What makes a better antibody against a TNase-like protein

The target is a TNase-like domain-containing protein from Sphingosinicella microcystinivorans: MFAAALILSCIAPSVHDGDSLRCQGERVRLVGIDAPEMADSPRCKDGRRARSDCHEGRAVTSRDLLRSLTRGEVRCTVTGRDTYGRVLARCVSDGVDLNKAMLRAGMARRYR

The starting Fv, numbered sequentially along each chain (H: heavy, L: light; unprefixed residues are the target's): VH: DVQLQESGPSLVKPSQTLSLTCSVTGDDIEYMVGSWIRKFPGNRLEYMGYVYVRGITNYNPSLKSRISITRDTSKNQYYLDLNSVTTEDTATYYCANIFMDYWGQGTLVTVSA VL: DIVLTQSPATLSVTPGNSVSLSCRASQSVSNDLHWYQQKSHESPRLLIKAANERVSGIPSRFSGSGSGTDFTLSINSVETEDFGMYFCQQWYSGPATFGGGTKLEIK

Co-folded model of the target and the binder:
Amino acid sequence: MFAAALILSCIAPSVHDGDSLRCQGERVRLVGIDAPEMADSPRCKDGRRARSDCHEGRAVTSRDLLRSLTRGEVRCTVTGRDTYGRVLARCVSDGVDLNKAMLRAGMARRYR
Amino acid sequence: DVQLQESGPSLVKPSQTLSLTCSVTGDDIEYMVGSWIRKFPGNRLEYMGYVYVRGITNYNPSLKSRISITRDTSKNQYYLDLNSVTTEDTATYYCANIFMDYWGQGTLVTVSA
Amino acid sequence: DIVLTQSPATLSVTPGNSVSLSCRASQSVSNDLHWYQQKSHESPRLLIKAANERVSGIPSRFSGSGSGTDFTLSINSVETEDFGMYFCQQWYSGPATFGGGTKLEIK
Repeated sequence: MFAAALILSCIAPSVHDGDSLRCQGERVRLVGIDAPEMADSPRCKDGRRARSDCHEGRAVTSRDLLRSLTRGEVRCTVTGRDTYGRVLARCVSDGVDLNKAMLRAGMARRYR
Repeated sequence: DVQLQESGPSLVKPSQTLSLTCSVTGDDIEYMVGSWIRKFPGNRLEYMGYVYVRGITNYNPSLKSRISITRDTSKNQYYLDLNSVTTEDTATYYCANIFMDYWGQGTLVTVSA
Repeated sequence: DIVLTQSPATLSVTPGNSVSLSCRASQSVSNDLHWYQQKSHESPRLLIKAANERVSGIPSRFSGSGSGTDFTLSINSVETEDFGMYFCQQWYSGPATFGGGTKLEIK
């Protein structure tokens, strides 16, 4: 029986975009935020480059900023899973709340 | 809501360091990104770089050897230091957020002997 | 660095007429092209992001189009408050860069 206190911990996780990382083999999404989409995202492959959600330059900047924050240990408190099978979590690295940091930097927007 | 205001000397001599402050009101800068941009005479704009949480920086390669962007969260301020200035550094200097959605008022710095 | 070339350098227009401002990139910037307005004695103001997305609070007479290397800012029925400088900006690759600007002036 696994309660809401499930914690994933990893060192220098791989980061694909500004709201996603891989930790302990799990795809982790930073809960409550939505970063710009990478060009290789399924949502963007159909030629939808005019949308701000599919903004390659800002997606790369957002991803690189999250990578800069996660070079050390990352601890993710799991809150659930989304419809794509990703773990929903709030994550911390070096005392920095990653969800808040990405939102406040303008690298992601609130998502319900 | 968030407001930025640049301050510093309006005149700097060649070879000196240009030092500017960006004061932020309306929110705290702990997790914000602070950018610097300058506008030369003749309306050319140049993105200079940014500073972020834990002192993470990104600088325009053209300025990398001369630029330092820092912050002090207790004072809610960003700082720009540009070393070894010449008359070609005469410009209006602005601070802004990372994607330049909002800007400070700008401050004119003249580099003259 | 990606070079953004704006034309014309100066555009004289009588209020009520429509205009188009051009921005051309030295290589593709996808949709990472943004438009700023700067009036005398003011800081730049973001009008259009991601080629065609009008920022909240910007009048509907402003619109953007294009992708890749060729971009256009259109102003339908120019008003007296619209006179000033207009800049395009990219951050697709390398450092962020700006165009040289188009001055929109009365006449």

Every structure and binding effect here comes from computation, not experiment.

Step 1. Q: Do H:Y31S and L:N31M improve the modelled fit to the target? A: No, predicted binding worsens sharply. H:Tyr31 in CDR-H1 lies against Val96, Lys100, Ala101 and Arg104, while L:Asn31 in CDR-L1 hydrogen-bonds to the Cys54 backbone. The variant has no reliable pose. Serine probably cannot replace the ring's broad contact, though either edit could be responsible.

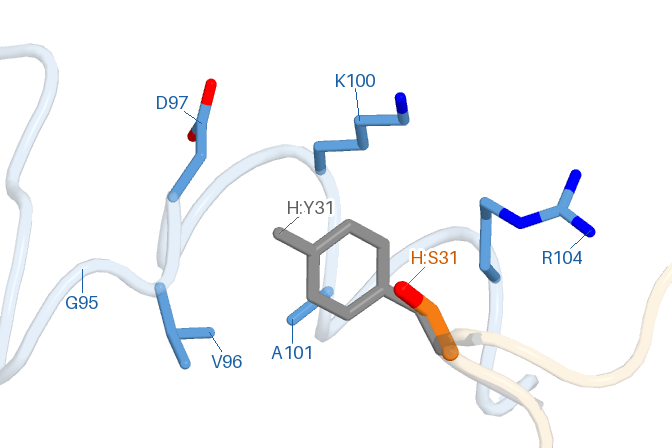
H:Y31S near Val96, Lys100, Ala101 and Arg104, with the old side chain gray, the new one orange and target residues blue. Here and below, any dashes link polar atoms that lie close in one sampled model; the discussion ignores those that don't recur across predictions.

Step 2. Q: Before I order H:Y52F with L:S30W, do they hurt predicted binding? A: No, they help, and this design becomes the reference. In CDR-H2, H:Phe52 gives up the tyrosine's hydrogen bond to the Ala101 backbone but keeps its nonpolar contacts with Leu65, Leu69 and Ala105. L:Ser30 only grazes Glu56, whereas tryptophan reaches the loop residues Ala39 and Cys54. That added surface may explain the pair's gain.

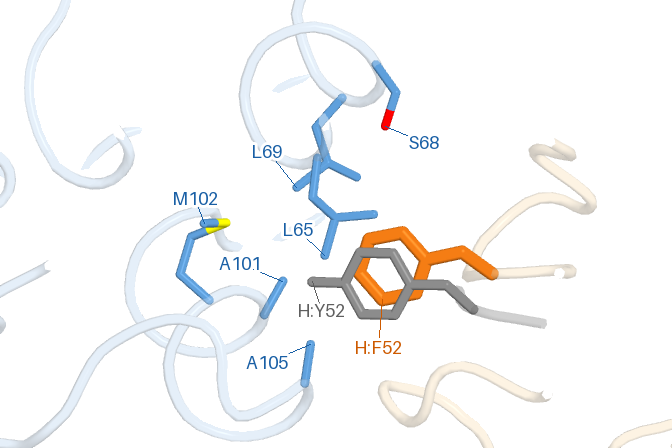
H:Y52F beside Leu65, Leu69, Ala101 and Ala105.

Step 3. Q: Does the H:V53A, H:R54V variant retain less predicted affinity than the reference? A: Yes, far less. H:Val53 touches Val96, and H:Arg54 forms a salt bridge with Asp94 and a hydrogen bond to the Leu69 backbone. No dependable pose emerges for the shorter side chains, neither of which can supply those polar interactions.

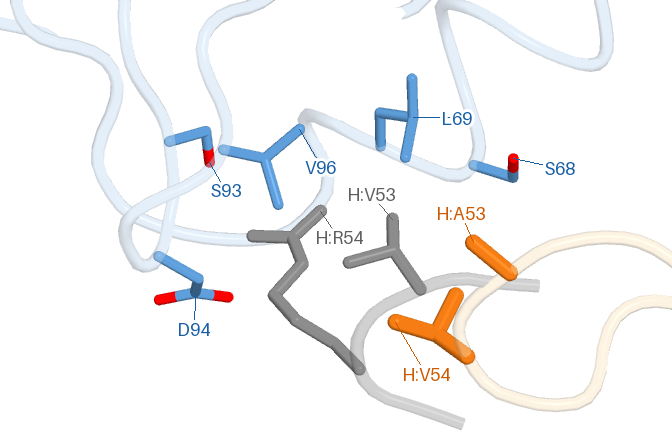
H:V53A and H:R54V near Leu69, Asp94 and Val96.

Step 4. Q: What happens to predicted binding with L:N31H and L:W91D? A: It improves, and both edits enter the reference. L:His31 trades asparagine's backbone hydrogen bonds at His55 and Gly57 for one at Cys54. In CDR-L3, L:Trp91 rests on Thr61, while its replacement forms a salt bridge with Arg58, which also gains a hydrogen bond from L:His34. Pairing with this helical arginine plausibly helps, but neither edit is tested alone.

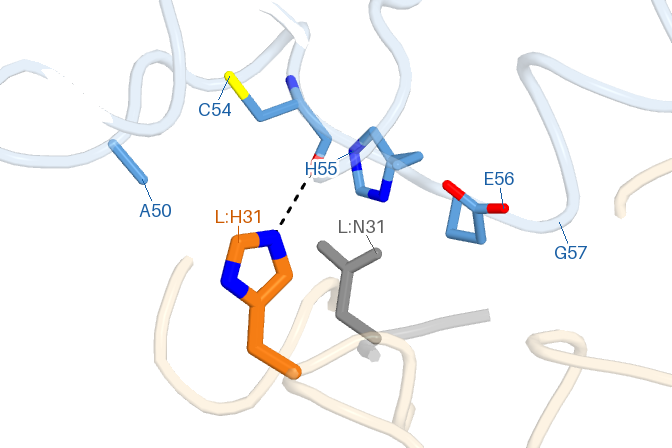
L:N31H beside Cys54, His55, Glu56 and Gly57.

Step 5. Q: Do H:Y50I and L:Y92N improve modelled complementarity? A: No, predicted binding is much worse. H:Tyr50 leans on Leu65 and L:Tyr92 on Glu56. With both rings gone the model cannot place the antibody confidently, so their separate importance stays unclear.

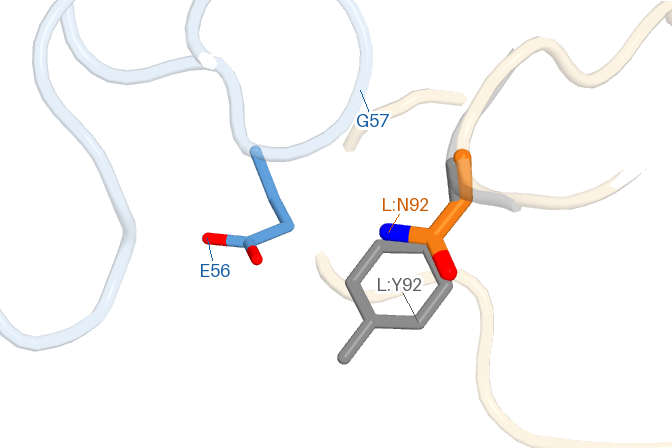
L:Y92N near Glu56 and Gly57, with the variant laid onto the earlier design's pose.

Step 6. Q: Before I order H:F99E with L:D32E, is binding expected to suffer? A: Yes, severely. H:Phe99 in CDR-H3 sits against Arg58 and Met107, and L:Asp32 hydrogen-bonds to the Glu56 and Gly57 backbone. The variant's pose is unresolved. Glutamate may be a poor substitute for the ring at one site and too long at the other.

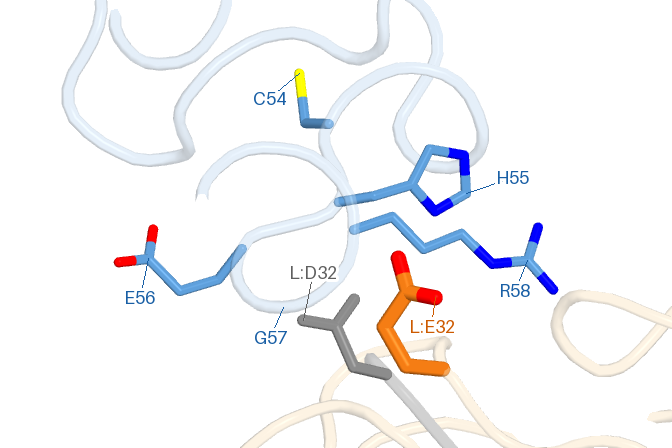
L:D32E beside His55, Glu56 and Gly57.

Step 7. Q: Does the H:V33Y, H:F99L variant retain less computed affinity? A: Yes, much less. H:Val33 nestles against Ala105, where tyrosine may be too bulky, and leucine removes the flat ring that meets Arg58 and Met107. Without a trustworthy pose, both explanations are tentative.

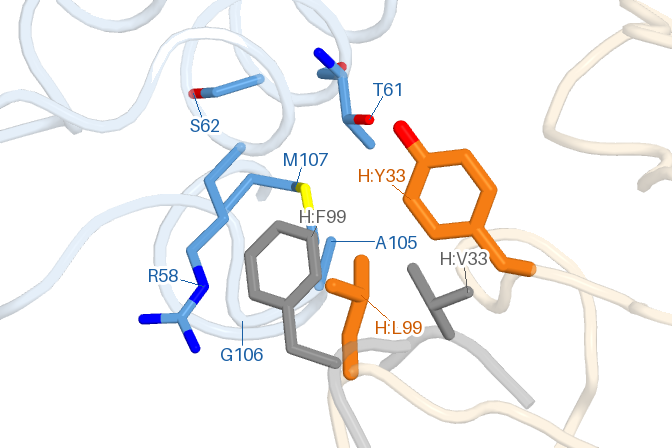
H:V33Y and H:F99L near Arg58, Ala105 and Met107.

Step 8. Q: What does the model expect from H:Y31L with L:Y92G? A: Binding gets weaker. H:Leu31 keeps contact with Lys100, Ala101 and Arg104 but loses Val96 and the tyrosine's hydrogen bond to the Asp97 backbone. L:Gly92 gives up the contact with Glu56 and only brushes Gly57. Both smaller residues cover less target, a likely reason for the decline.

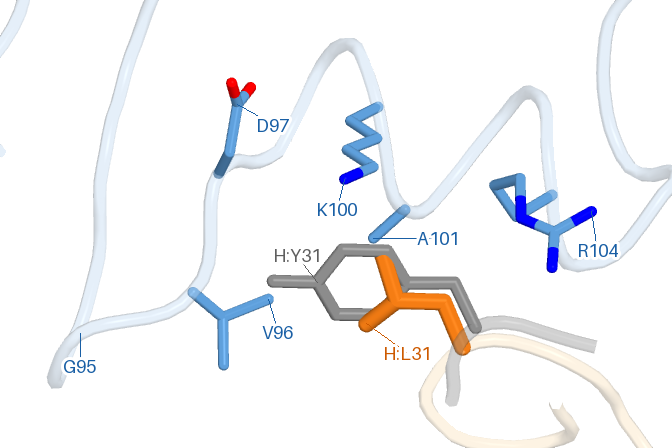
H:Y31L beside Val96, Asp97, Lys100, Ala101 and Arg104.

Step 9. Q: Do H:R54Y and L:D32E improve the modelled fit? A: No, predicted binding falls steeply. H:Tyr54 still touches Leu69 and Val96 but lacks arginine's salt bridge to Asp94 and hydrogen bond to the Ser68 backbone. L:Glu32 keeps the backbone bond at Glu56 and loses the one at Gly57, suggesting that aspartate's shorter reach suits this spot.

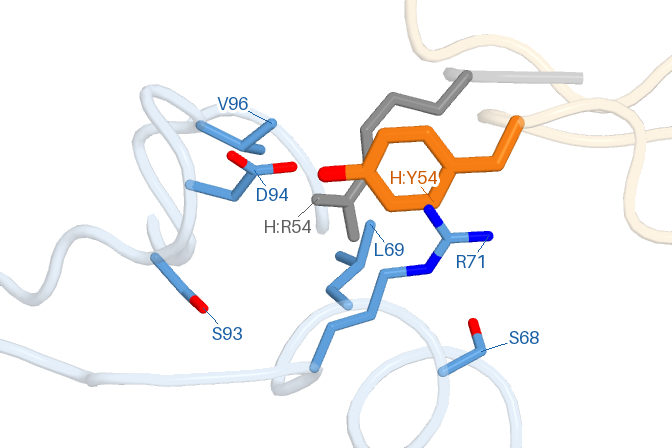
H:R54Y near Ser68, Leu69, Asp94 and Val96.

Step 10. Q: Before I order L:W30S with L:D91Y, do they hurt predicted binding? A: Yes, badly. L:Trp30 spans Ala39, Cys54, His55 and Glu56, whereas serine offers only a hydrogen bond to Glu56. L:Tyr91 touches Gly57 in place of the salt bridge to Arg58. Lost surface and lost charge pairing may both contribute.

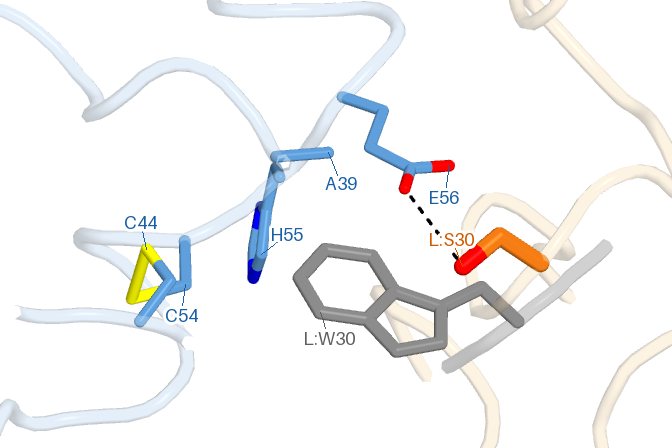
L:W30S beside Ala39, Cys54, His55 and Glu56.

Step 11. Q: Does the L:W30I, L:D32Q variant retain less predicted affinity than the reference? A: Yes, far less. L:Ile30 makes no lasting contact, so being hydrophobic seems insufficient without tryptophan's reach. L:Gln32 touches His55 and Gly57 but loses both backbone hydrogen bonds, and the bond from L:His34 to Arg58 also disappears.

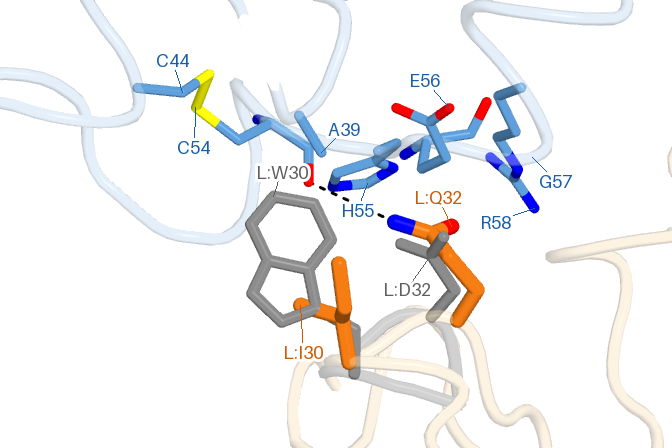
L:W30I and L:D32Q near Ala39, Cys54, His55, Glu56 and Gly57.

Step 12. Q: What happens in the model with H:F99Y and L:D91R? A: Binding gets much weaker. H:Tyr99 keeps phenylalanine's contacts with Arg58 and Met107 and adds Thr61. L:Arg91, however, replaces a salt bridge with a positive charge close to Arg58. Repulsion is the likelier cause, though the edits are not separated.

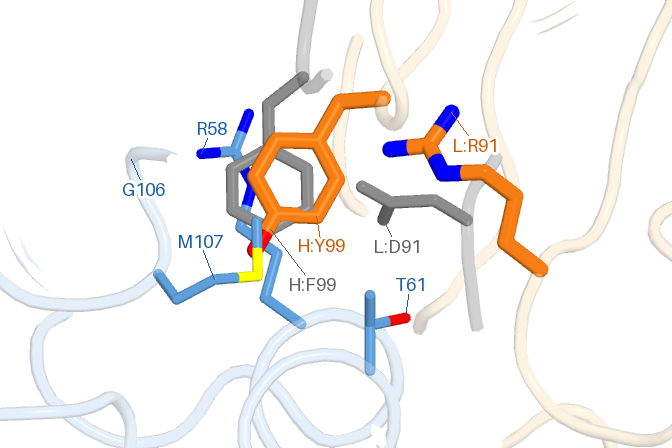
H:F99Y and L:D91R near Arg58, Thr61 and Met107.

Step 13. Q: Do H:F52P and L:E53Y improve modelled complementarity? A: No, predicted binding worsens greatly, and no reliable pose remains. Proline removes the ring covering Leu65, Leu69 and Ala105 and could distort CDR-H2. L:Glu53 in CDR-L2 touches Ser52, but tyrosine's effect there cannot be read from this result.

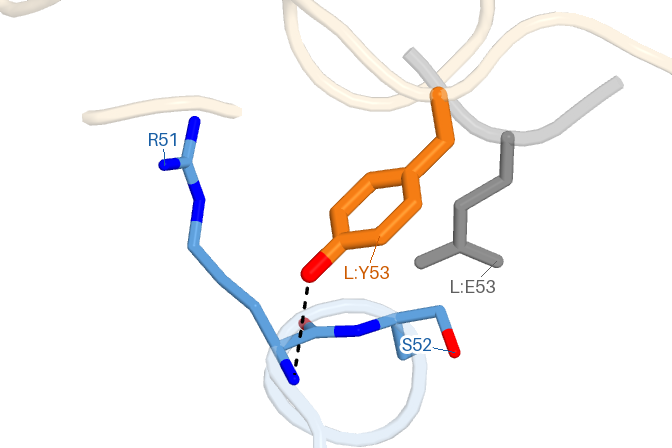
L:E53Y beside Arg51 and Ser52.

Step 14. Q: Before I order H:M32E with H:R54F, is binding expected to suffer? A: Yes, it weakens. H:Met32 only skims Arg104 and Ala105, and glutamate gains a salt bridge to Arg104. H:Phe54 lies against Leu69, Asp94 and Val96 but forfeits the Asp94 salt bridge and the Ser68 backbone bond. The new charge pair apparently does not make up for those losses.

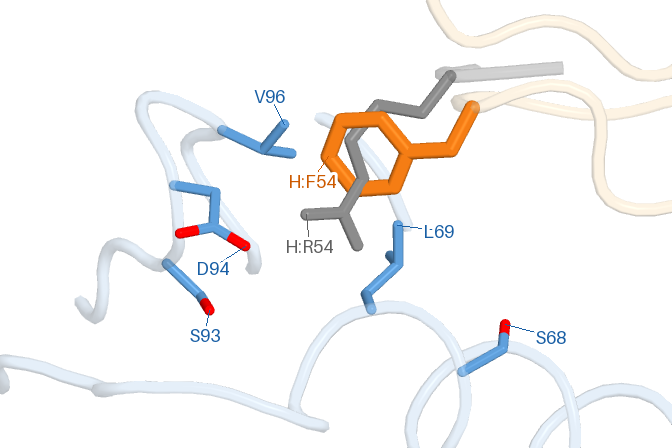
H:R54F near Ser68, Leu69, Asp94 and Val96.

Step 15. Q: Does the H:R54Y, L:Y92F variant retain less computed affinity? A: Yes, it retains less. L:Phe92 preserves the contact with Glu56. H:Tyr54 finds a hydrogen bond to the Ser93 backbone but again cannot pair with the charge of Asp94, the probable cost. The decline is milder than in step 9, hinting that L:D32E adds to the damage there.

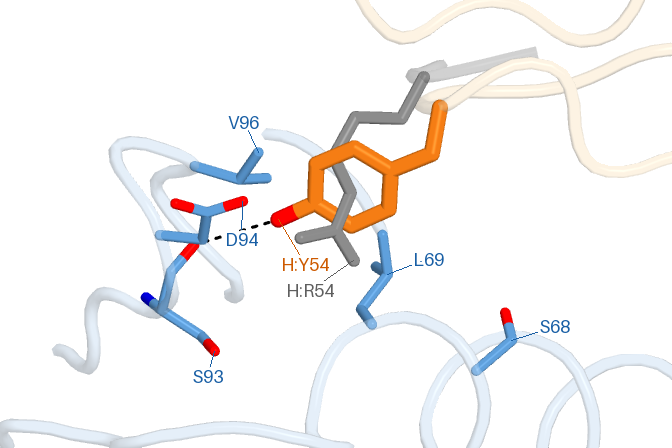
H:R54Y beside Leu69, Ser93, Asp94 and Val96.

Step 16. Q: What happens to predicted binding with H:F99H and L:A96P? A: It improves, giving a new reference. H:His99 stays against Arg58 and exchanges the Met107 contact for a hydrogen bond to the Gly106 backbone, so a polar ring seems to suit this site. L:Asp91 also gains a hydrogen bond to His55. Neither L:Ala96 nor L:Pro96 makes steady target contact, so any contribution from proline is presumably indirect.

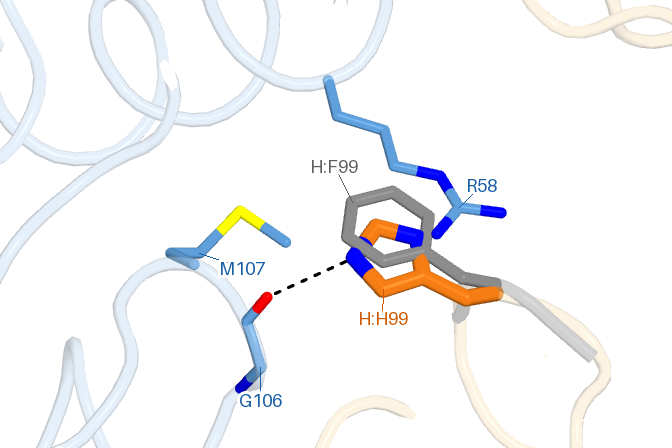
H:F99H near Arg58, Gly106 and Met107.

Step 17. Q: Do H:D27Q and H:H99E improve the modelled fit? A: No, predicted binding drops sharply. Neutral H:Gln27 loses aspartate's salt bridge to Arg104. H:Glu99 only grazes Arg58 and Gly106, where histidine offers a ring and a hydrogen bond. A nearby opposite charge does not guarantee a salt bridge.

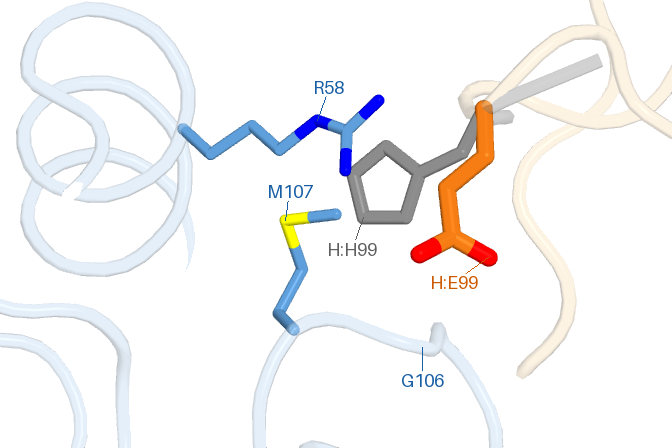
H:H99E beside Arg58, Gly106 and Met107.

Step 18. Q: Before I order L:W30S with L:D91Y on this reference, do they hurt predicted binding? A: Yes, heavily, as in step 10. L:Ser30 keeps none of tryptophan's contacts. L:Tyr91 lies against Gly57 and Arg58 but loses both the salt bridge and the His55 hydrogen bond, suggesting that bulk is no substitute for these polar links.

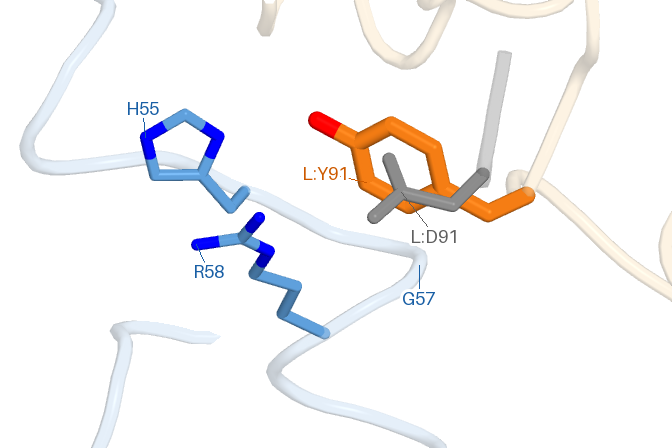
L:D91Y near His55, Gly57 and Arg58.

The best design comes from step 16 and carries H:Y52F, H:F99H, L:S30W, L:N31H, L:W91D and L:A96P. It has a confidently modelled interface and is predicted to bind far better than the start: VH: DVQLQESGPSLVKPSQTLSLTCSVTGDDIEYMVGSWIRKFPGNRLEYMGYVFVRGITNYNPSLKSRISITRDTSKNQYYLDLNSVTTEDTATYYCANIHMDYWGQGTLVTVSA VL: DIVLTQSPATLSVTPGNSVSLSCRASQSVWHDLHWYQQKSHESPRLLIKAANERVSGIPSRFSGSGSGTDFTLSINSVETEDFGMYFCQQDYSGPPTFGGGTKLEIK

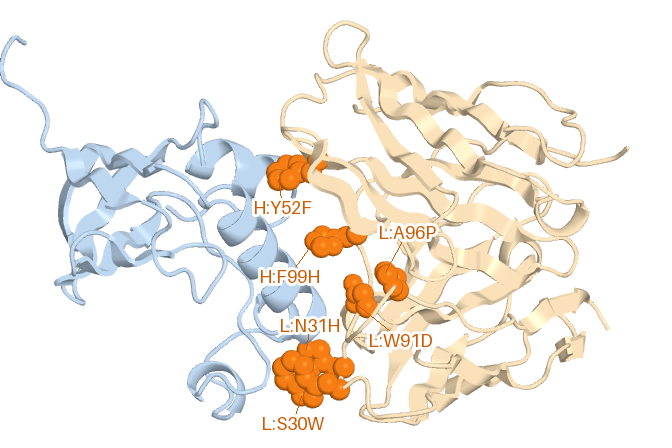
The final complex, with the target pale blue, the binder pale orange and side chains that differ from the start as orange spheres.

What does this target want? Every step pairs two edits, so preferences at single positions are inferences. On the heavy chain, the predictions favor tyrosine at H:31 across Val96 to Arg104, a compact residue at H:33 against Ala105, and aromatic rings at H:50 and H:52 over the Leu65 and Leu69 patch. They also favor aspartate at H:27 for Arg104, arginine at H:54 for Asp94, and histidine at H:99 between Arg58 and Gly106.

On the light chain, they favor tryptophan at L:30 to reach Ala39 and Cys54, histidine at L:31 beside Cys54, a short aspartate at L:32 for the Glu56 and Gly57 backbone, aspartate at L:91 for Arg58, and a ring at L:92 against Glu56. They argue against shrinking the contacting aromatics, trading salt bridges for neutral bulk, lengthening L:32, placing glutamate at H:99, or putting a positive charge at L:91.